Nanobody mutations at the interface with ribosomal protein bL17

The target is bL17, a protein of the large subunit of the bacterial ribosome. The site is a patch of helices and the loops that adjoin them.

Target sequence: MRHHVKGRNFGRTKDQRTALLRSLARSLVIHERISTTEAKAKELRPIIEKLVTRARTDTVANRRLVSARLGGDDAATVKLFNTIAPRFAERAGGYTRIVKRSKIALDGRKLAYIAFVN

Starting binder, a 123-residue nanobody (VHH): EVQLLESGGGEVQPGGSLRLSCAASGFTLSDYRMSWYRQAPGKQREWVSTITFLGYTAYAESVKGRFTISRDNAKNTLYLQMSSLRAEDTAVYYCAKDRPSPFSSGVGGRYYWGQGTLVTVKP

All structures and binding changes here are computed, not measured in the lab. Numbering runs sequentially along each chain and follows no antibody scheme.

On the target, the loop T57 to T59 links helical residues T53 to R56 with V60, N62 and R63. A second helical stretch, V78 to R87, leads into a loop bearing A89 and E90. The starting binder covers that second region largely with framework residues Y37, R45, W47 and W113. Each mutant is made from and compared with the reference, the best design so far, which at first is the starting binder.

F53S, in CDR2, is predicted to make the binder bind far worse. The phenylalanine lies against target D58, T59 and V60, and with serine the binder has no reliable placement on the target. A small hydroxyl side chain probably cannot replace the broad surface of the ring. The reference keeps F53.

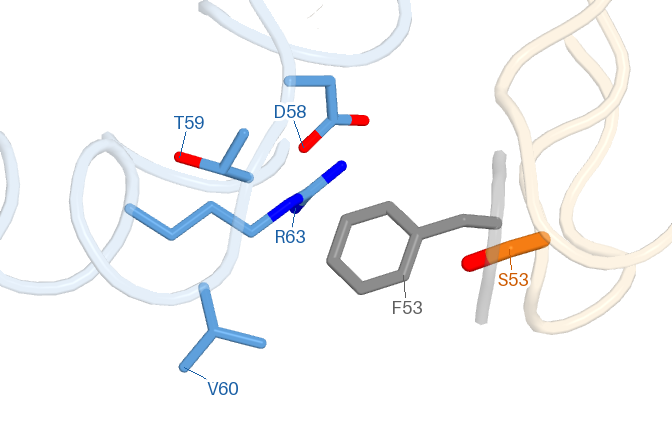
Binder F53S beside target D58, T59, V60 and R63, with the old side chain gray, the new one orange and target residues blue. These views use one predicted model apiece and draw its polar contacts as dashes; the description keeps to bonds found in a majority of the models.

After D98S, in CDR3, the binder is expected to lose affinity relative to the reference. The aspartate hydrogen-bonds to the backbone of target D58, whereas the mutant's position on the target is uncertain. Serine is shorter and uncharged, so it may be a poorer partner for that backbone. D98 stays.

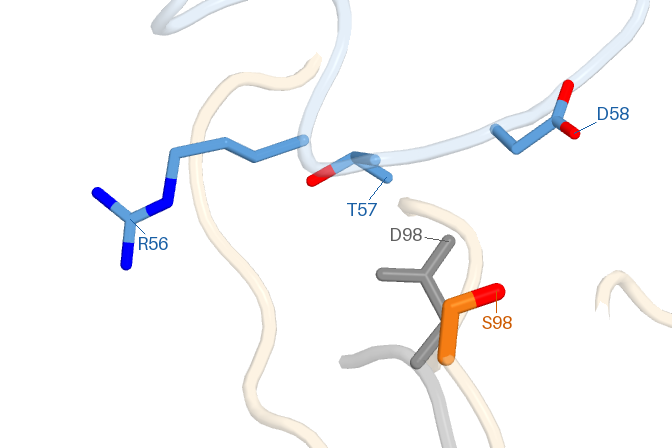
Binder D98S with target R56, T57 and D58.

With F53W in CDR2 and G108E in CDR3, the modelled grip on the target is far worse. Binder F53 covers target D58 to V60, G108 has no consistent partner, and the mutant gives no dependable complex. The indole may be too bulky, or glutamate may disturb a loop that needs glycine; the two effects cannot be separated. Neither mutation is kept.

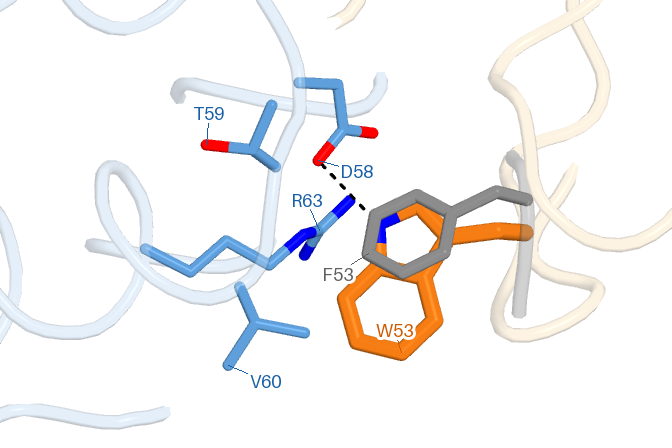
Binder F53W with target D58, T59, V60 and R63.

Versus the reference, the CDR3 mutant R99I is predicted to be the weaker binder. The arginine only grazes target T57, yet isoleucine leaves the binding arrangement unresolved. So faint a contact does not explain the loss, though a β-branched side chain could alter the shape of the loop. R99 stays.

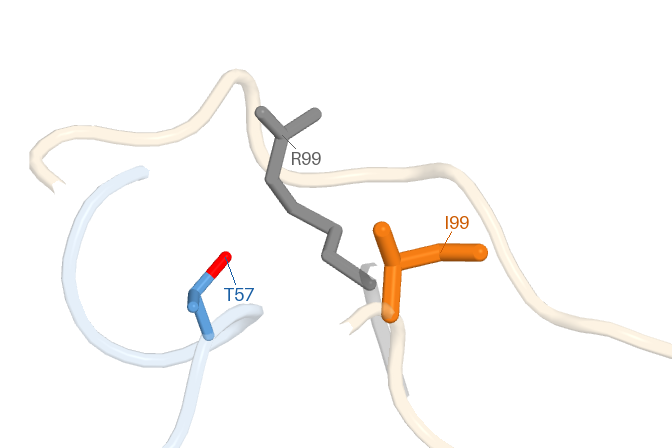
Binder R99I next to target T57.

R33K in CDR1, together with R99G, makes computed binding far worse. Binder R33 hydrogen-bonds to the backbone of target A55, R56 and F81 and rests on D58, while R99 just reaches target T57. The mutant cannot be placed with confidence. Lysine keeps the charge but lacks the flat guanidinium group that can bridge several carbonyls, a plausible cost, although the glycine may also contribute. Both are dropped.

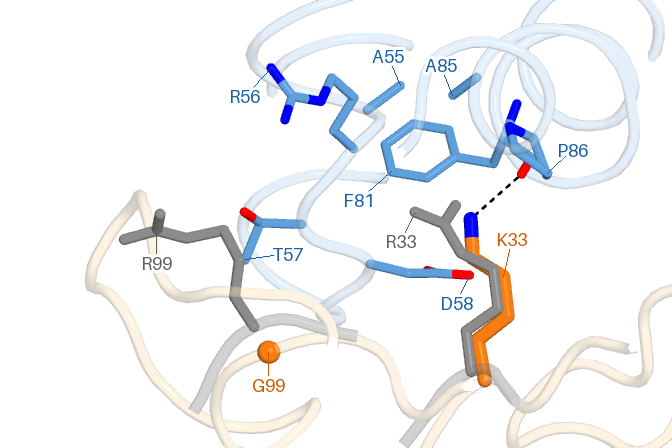
Binder R33K and R99G with target A55, R56, T57, D58, F81, A85 and P86.

After Y111L, in CDR3, the binder shows a predicted loss in affinity. The tyrosine hydrogen-bonds to the backbone of target R56 and leans on A89; the mutant has no well-defined bound position. Leucine has no hydroxyl, which probably matters while the interface uses that bond. The reference is unchanged.

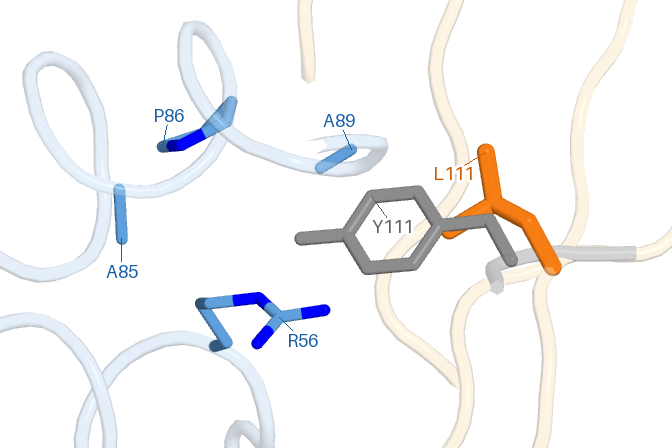
Binder Y111L with target R56, A85, P86 and A89.

With S105D, in CDR3, the binder is expected to grip the target far worse. The serine sits at the edge of contact with target R54. An aspartate there might seem suited to pairing with the arginine, but no trustworthy complex emerges, and the contacts do not say why. S105 stays.

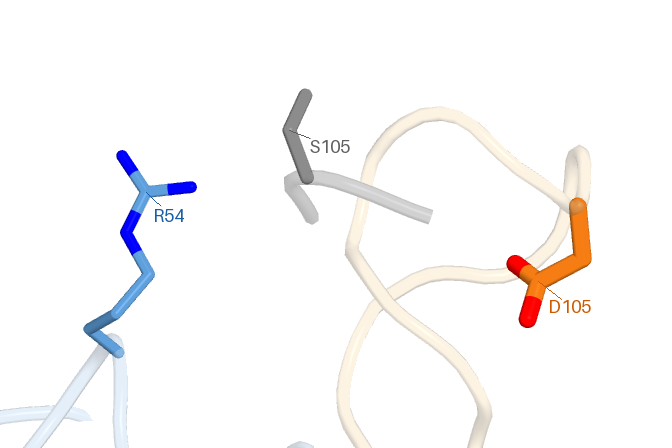
Binder S105D near target R54, with the mutant laid onto the earlier design's pose.

Against the reference, the CDR3 mutant P100G is predicted to be the stronger binder. The proline has no stable contact, while the glycine brushes target T57, D58 and T59. Binder W113 gains a hydrogen bond to target E90 as binder R45 stops packing there, and binder R99 comes near the like charge of target R56. Removing the proline's backbone constraint may let CDR3 settle closer to the target loop. This mutant becomes the reference.

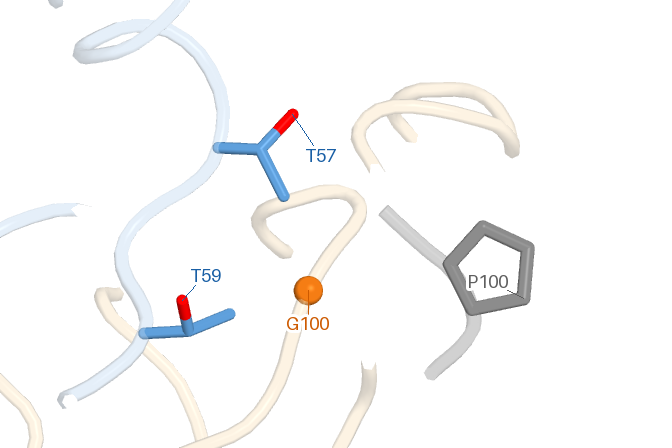
Binder P100G near target T57 and T59, with the old binder laid onto the new pose.

Y56E, in CDR2, makes the binder bind better in the prediction. The tyrosine hardly meets target N82, whereas the glutamate hydrogen-bonds to it, and binder L54 now lies against target R63. A carboxylate is a good acceptor for the asparagine amide, and its charge probably suits the nearby arginine. Y56E joins P100G in the reference.

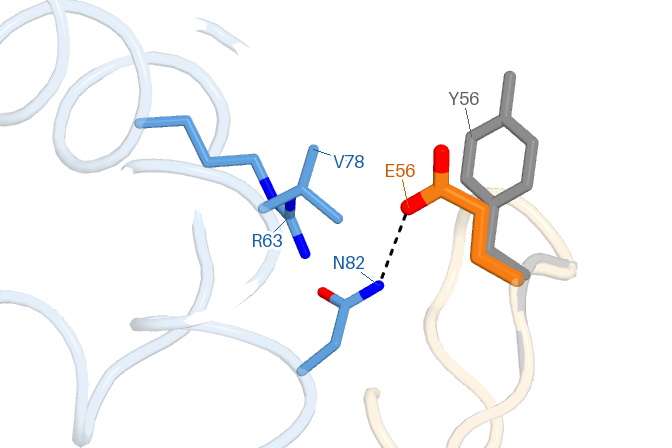
Binder Y56E with target R63, V78 and N82.

After A58G in CDR2 and Y111L in CDR3, the binder is expected to gain affinity over the reference. The alanine rests on target N82, while the glycine only skims N82 and T83. Leucine, like the tyrosine, sits against target A89. Elsewhere, binder R99 gains a backbone-to-backbone hydrogen bond with target D58, and the backbone of binder G108 bonds to target T57. In exchange, binder R45 loses its salt bridge with target E90, D98 its bond to target D58, and W113 its packing on target A89.

Y111L alone is unfavorable in the starting binder, but by this stage the tyrosine no longer shows its bond to target R56, so replacing it may cost less. A58G could also be responsible, and neither mutation can take the credit alone. Both enter the reference.

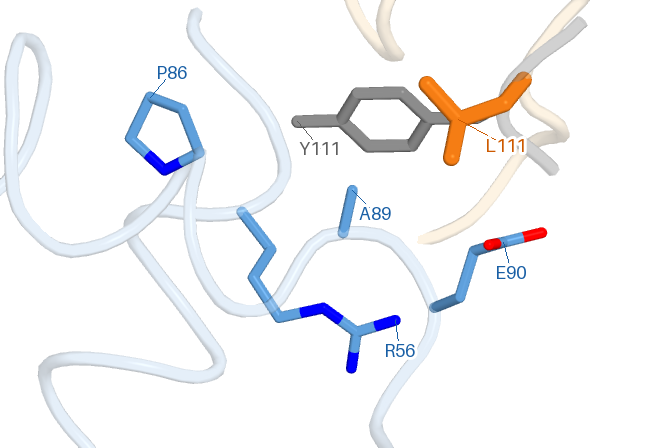
Binder Y111L with target R56, P86, A89 and E90.

With R33K in CDR1 and T50H in CDR2, the predicted grip is far worse. Binder R33 holds its backbone bonds to target A55, R56 and F81, and both R33 and T50 touch target P86. The mutant finds no convincing placement. Histidine may crowd the proline, and lysine may fail to sustain the bonds. Both mutants containing R33K fare very poorly, which points toward the arginine without isolating it. The reference stands.

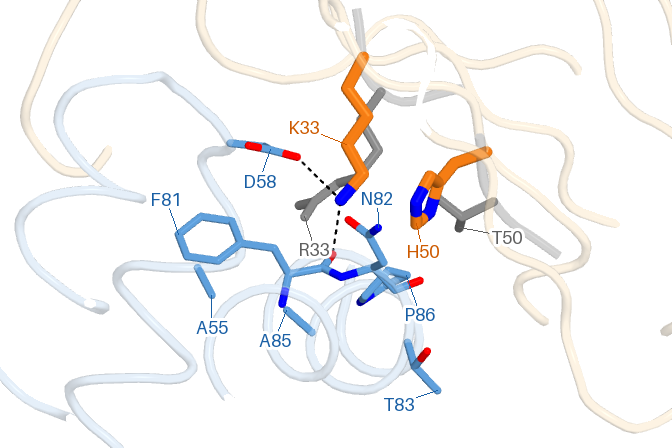
Binder R33K and T50H with target A55, D58, F81, N82, T83, A85 and P86.

Compared with the reference, the R99K mutant is computed to be the weaker binder. The arginine now lies along target T57, pairs backbones with D58 and hydrogen-bonds to the backbone of A89, despite the positive charge of target R56 nearby. Lysine holds none of these steadily, and binder V107 leaves target R54. Binder R45 and D98 regain their earlier polar contacts and F53 reaches target R63, evidently without compensating. Arginine's reach and bonding geometry seem to matter more than charge alone, and R99 stays.

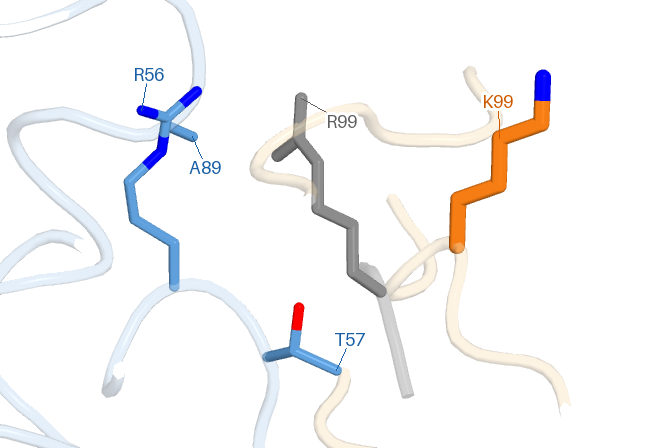
Binder R99K with target R56, T57 and A89.

S104H, in CDR3, leaves predicted binding about the same. The serine has a marginal contact with target T59, and the histidine has no lasting one. The backbone hydrogen bond between binder P102 and target V60 also goes, suggesting that this part of the loop has some latitude. The mutation is not adopted.

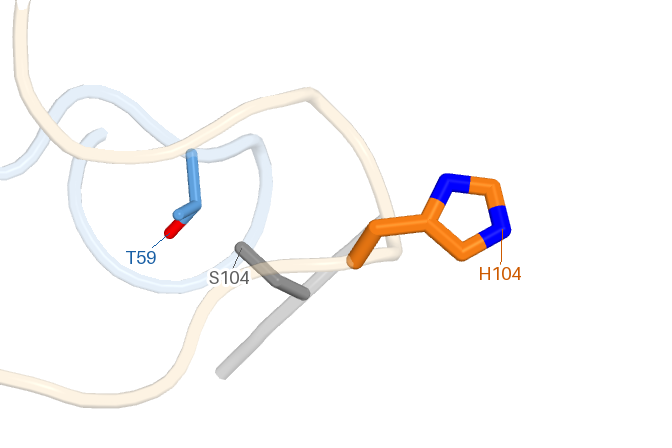
Binder S104H near target T59.

After D98Y and L111I, both in CDR3, the binder shows a large loss in modelled affinity. The aspartate lightly touches target R56, and the tyrosine makes only glancing contact with R56, P86 and A89. Isoleucine keeps leucine's packing on target A89, and binder R33 even gains a salt bridge with target D58. These contacts do not account for the loss; the added bulk or the β-branch may strain the base of CDR3. Neither is kept.

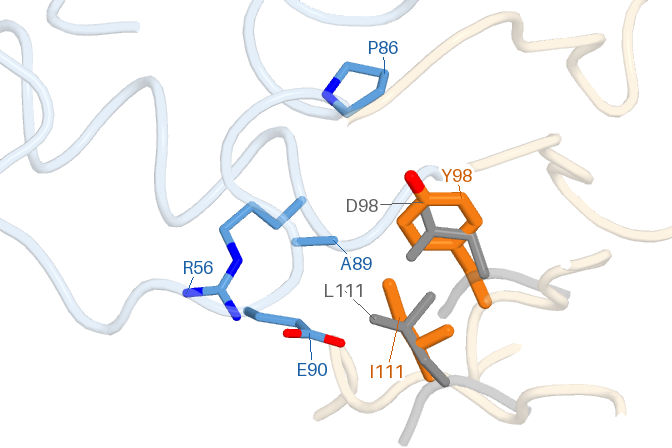
Binder D98Y and L111I with target R56, P86, A89 and E90.

With V107T, in CDR3, the binder is predicted to grip about as well as before. Valine rests against target R54. Threonine, similar in shape but more polar, makes no persistent contact, and the bond from binder G108 to target T57 disappears. Neither contact appears essential here. The reference keeps V107.

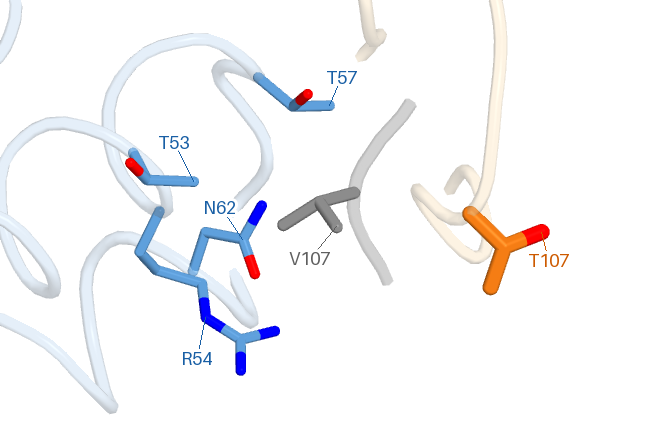
Binder V107T with target T53, R54, T57 and N62.

Versus the reference, the CDR3 mutant S101N is expected to be an equally good binder. Serine and asparagine both sit at the fringe of target D58 and T59, and no other contact changes. Exchanging small polar side chains seems to matter little at so loose a contact. S101 stays.

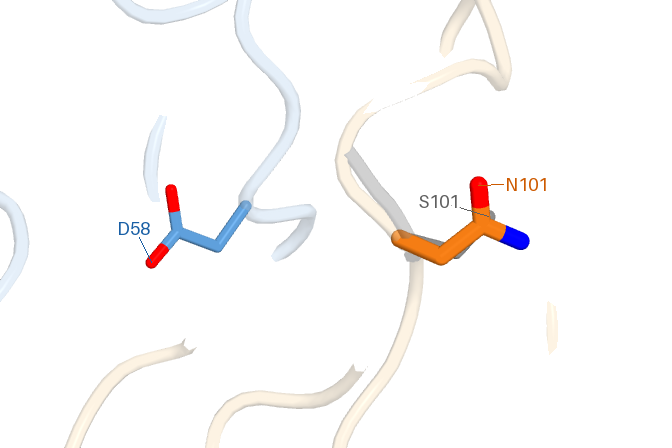
Binder S101N next to target D58.

V107I makes no clear difference to computed binding. Isoleucine keeps valine's contact with target R54 and extends it to T57. As threonine is also tolerated, side-chain packing at this CDR3 position probably contributes little. The reference is unchanged.

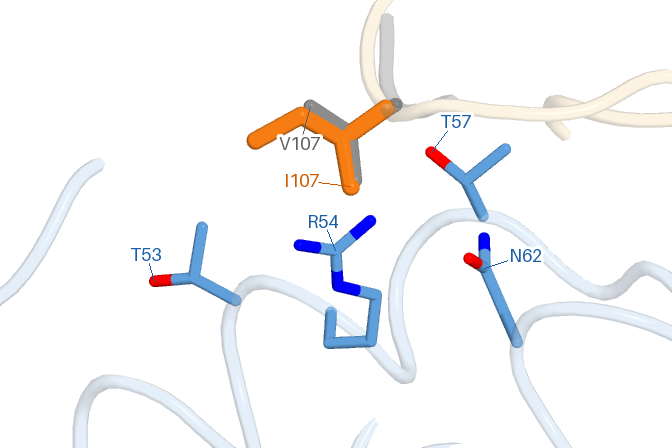
Binder V107I with target T53, R54, T57 and N62.

After F53T, in CDR2, the binder is predicted to lose affinity. The ring's packing against target D58, T59 and V60 is gone, and threonine finds no regular partner. Binder L54 also loses target R63, and binder P102 loses its backbone bond with target V60. As with serine, a small polar residue seems unable to fill this space, and the ring may help to position neighboring contacts. F53 stays.

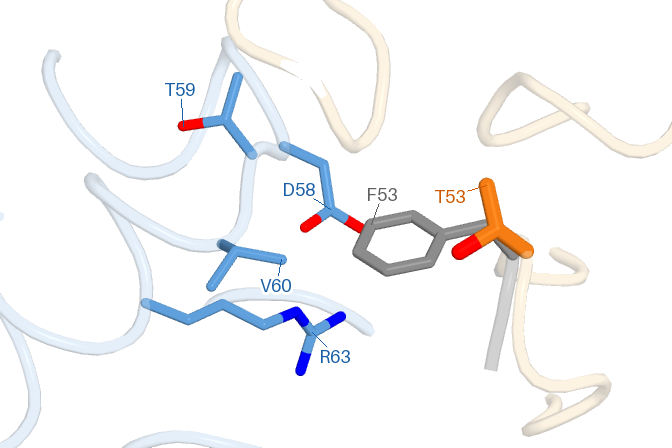
Binder F53T with target D58, T59, V60 and R63.

The best design of the series carries Y56E, A58G, P100G and Y111L. It ranks far above the starting binder in predicted binding, and its modelled interface is confident.

Final sequence: EVQLLESGGGEVQPGGSLRLSCAASGFTLSDYRMSWYRQAPGKQREWVSTITFLGETGYAESVKGRFTISRDNAKNTLYLQMSSLRAEDTAVYYCAKDRGSPFSSGVGGRLYWGQGTLVTVKP

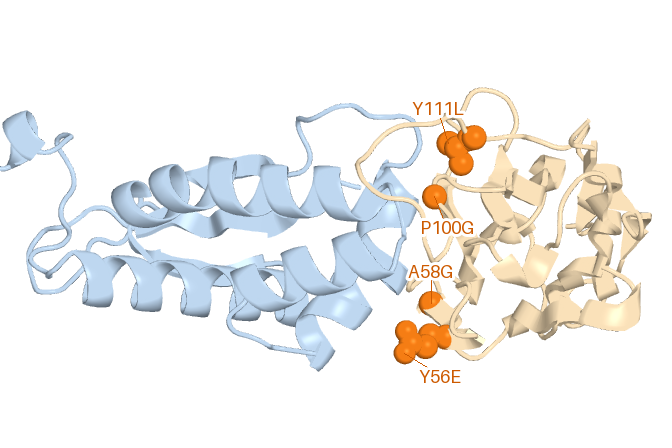
The whole final complex, with the target pale blue, the binder pale orange and the side chains that differ from the start as orange spheres.

Against this target, the predictions favor a binder that hydrogen-bonds to the backbone in and around the T57 to T59 loop while covering the surface from V78 to E90. Arginine is favored at binder position 33, where it bridges target A55, R56 and F81, and at 99, where it spans target T57, D58 and A89. Binder position 53 suits phenylalanine, laid over target D58 to V60. Position 56 suits glutamate, which in the final complex bonds to target N82, rests on V78 and forms a salt bridge with R63. The binder's framework aromatics Y37, W47 and W113 cover target T83, P86, R87, A89 and E90, though no mutant tests them.

The predictions also favor glycine over proline at binder position 100, and G58 with L111 as a pair in that background. Positions 101, 104 and 107 tolerate the substitutions tried without benefit. The changes to avoid are small polar residues at 53, lysine or isoleucine at 99, serine at 98 and aspartate at 105. R33K, R99G, T50H, F53W, G108E, D98Y and L111I also warrant caution, although each appears only alongside a second mutation.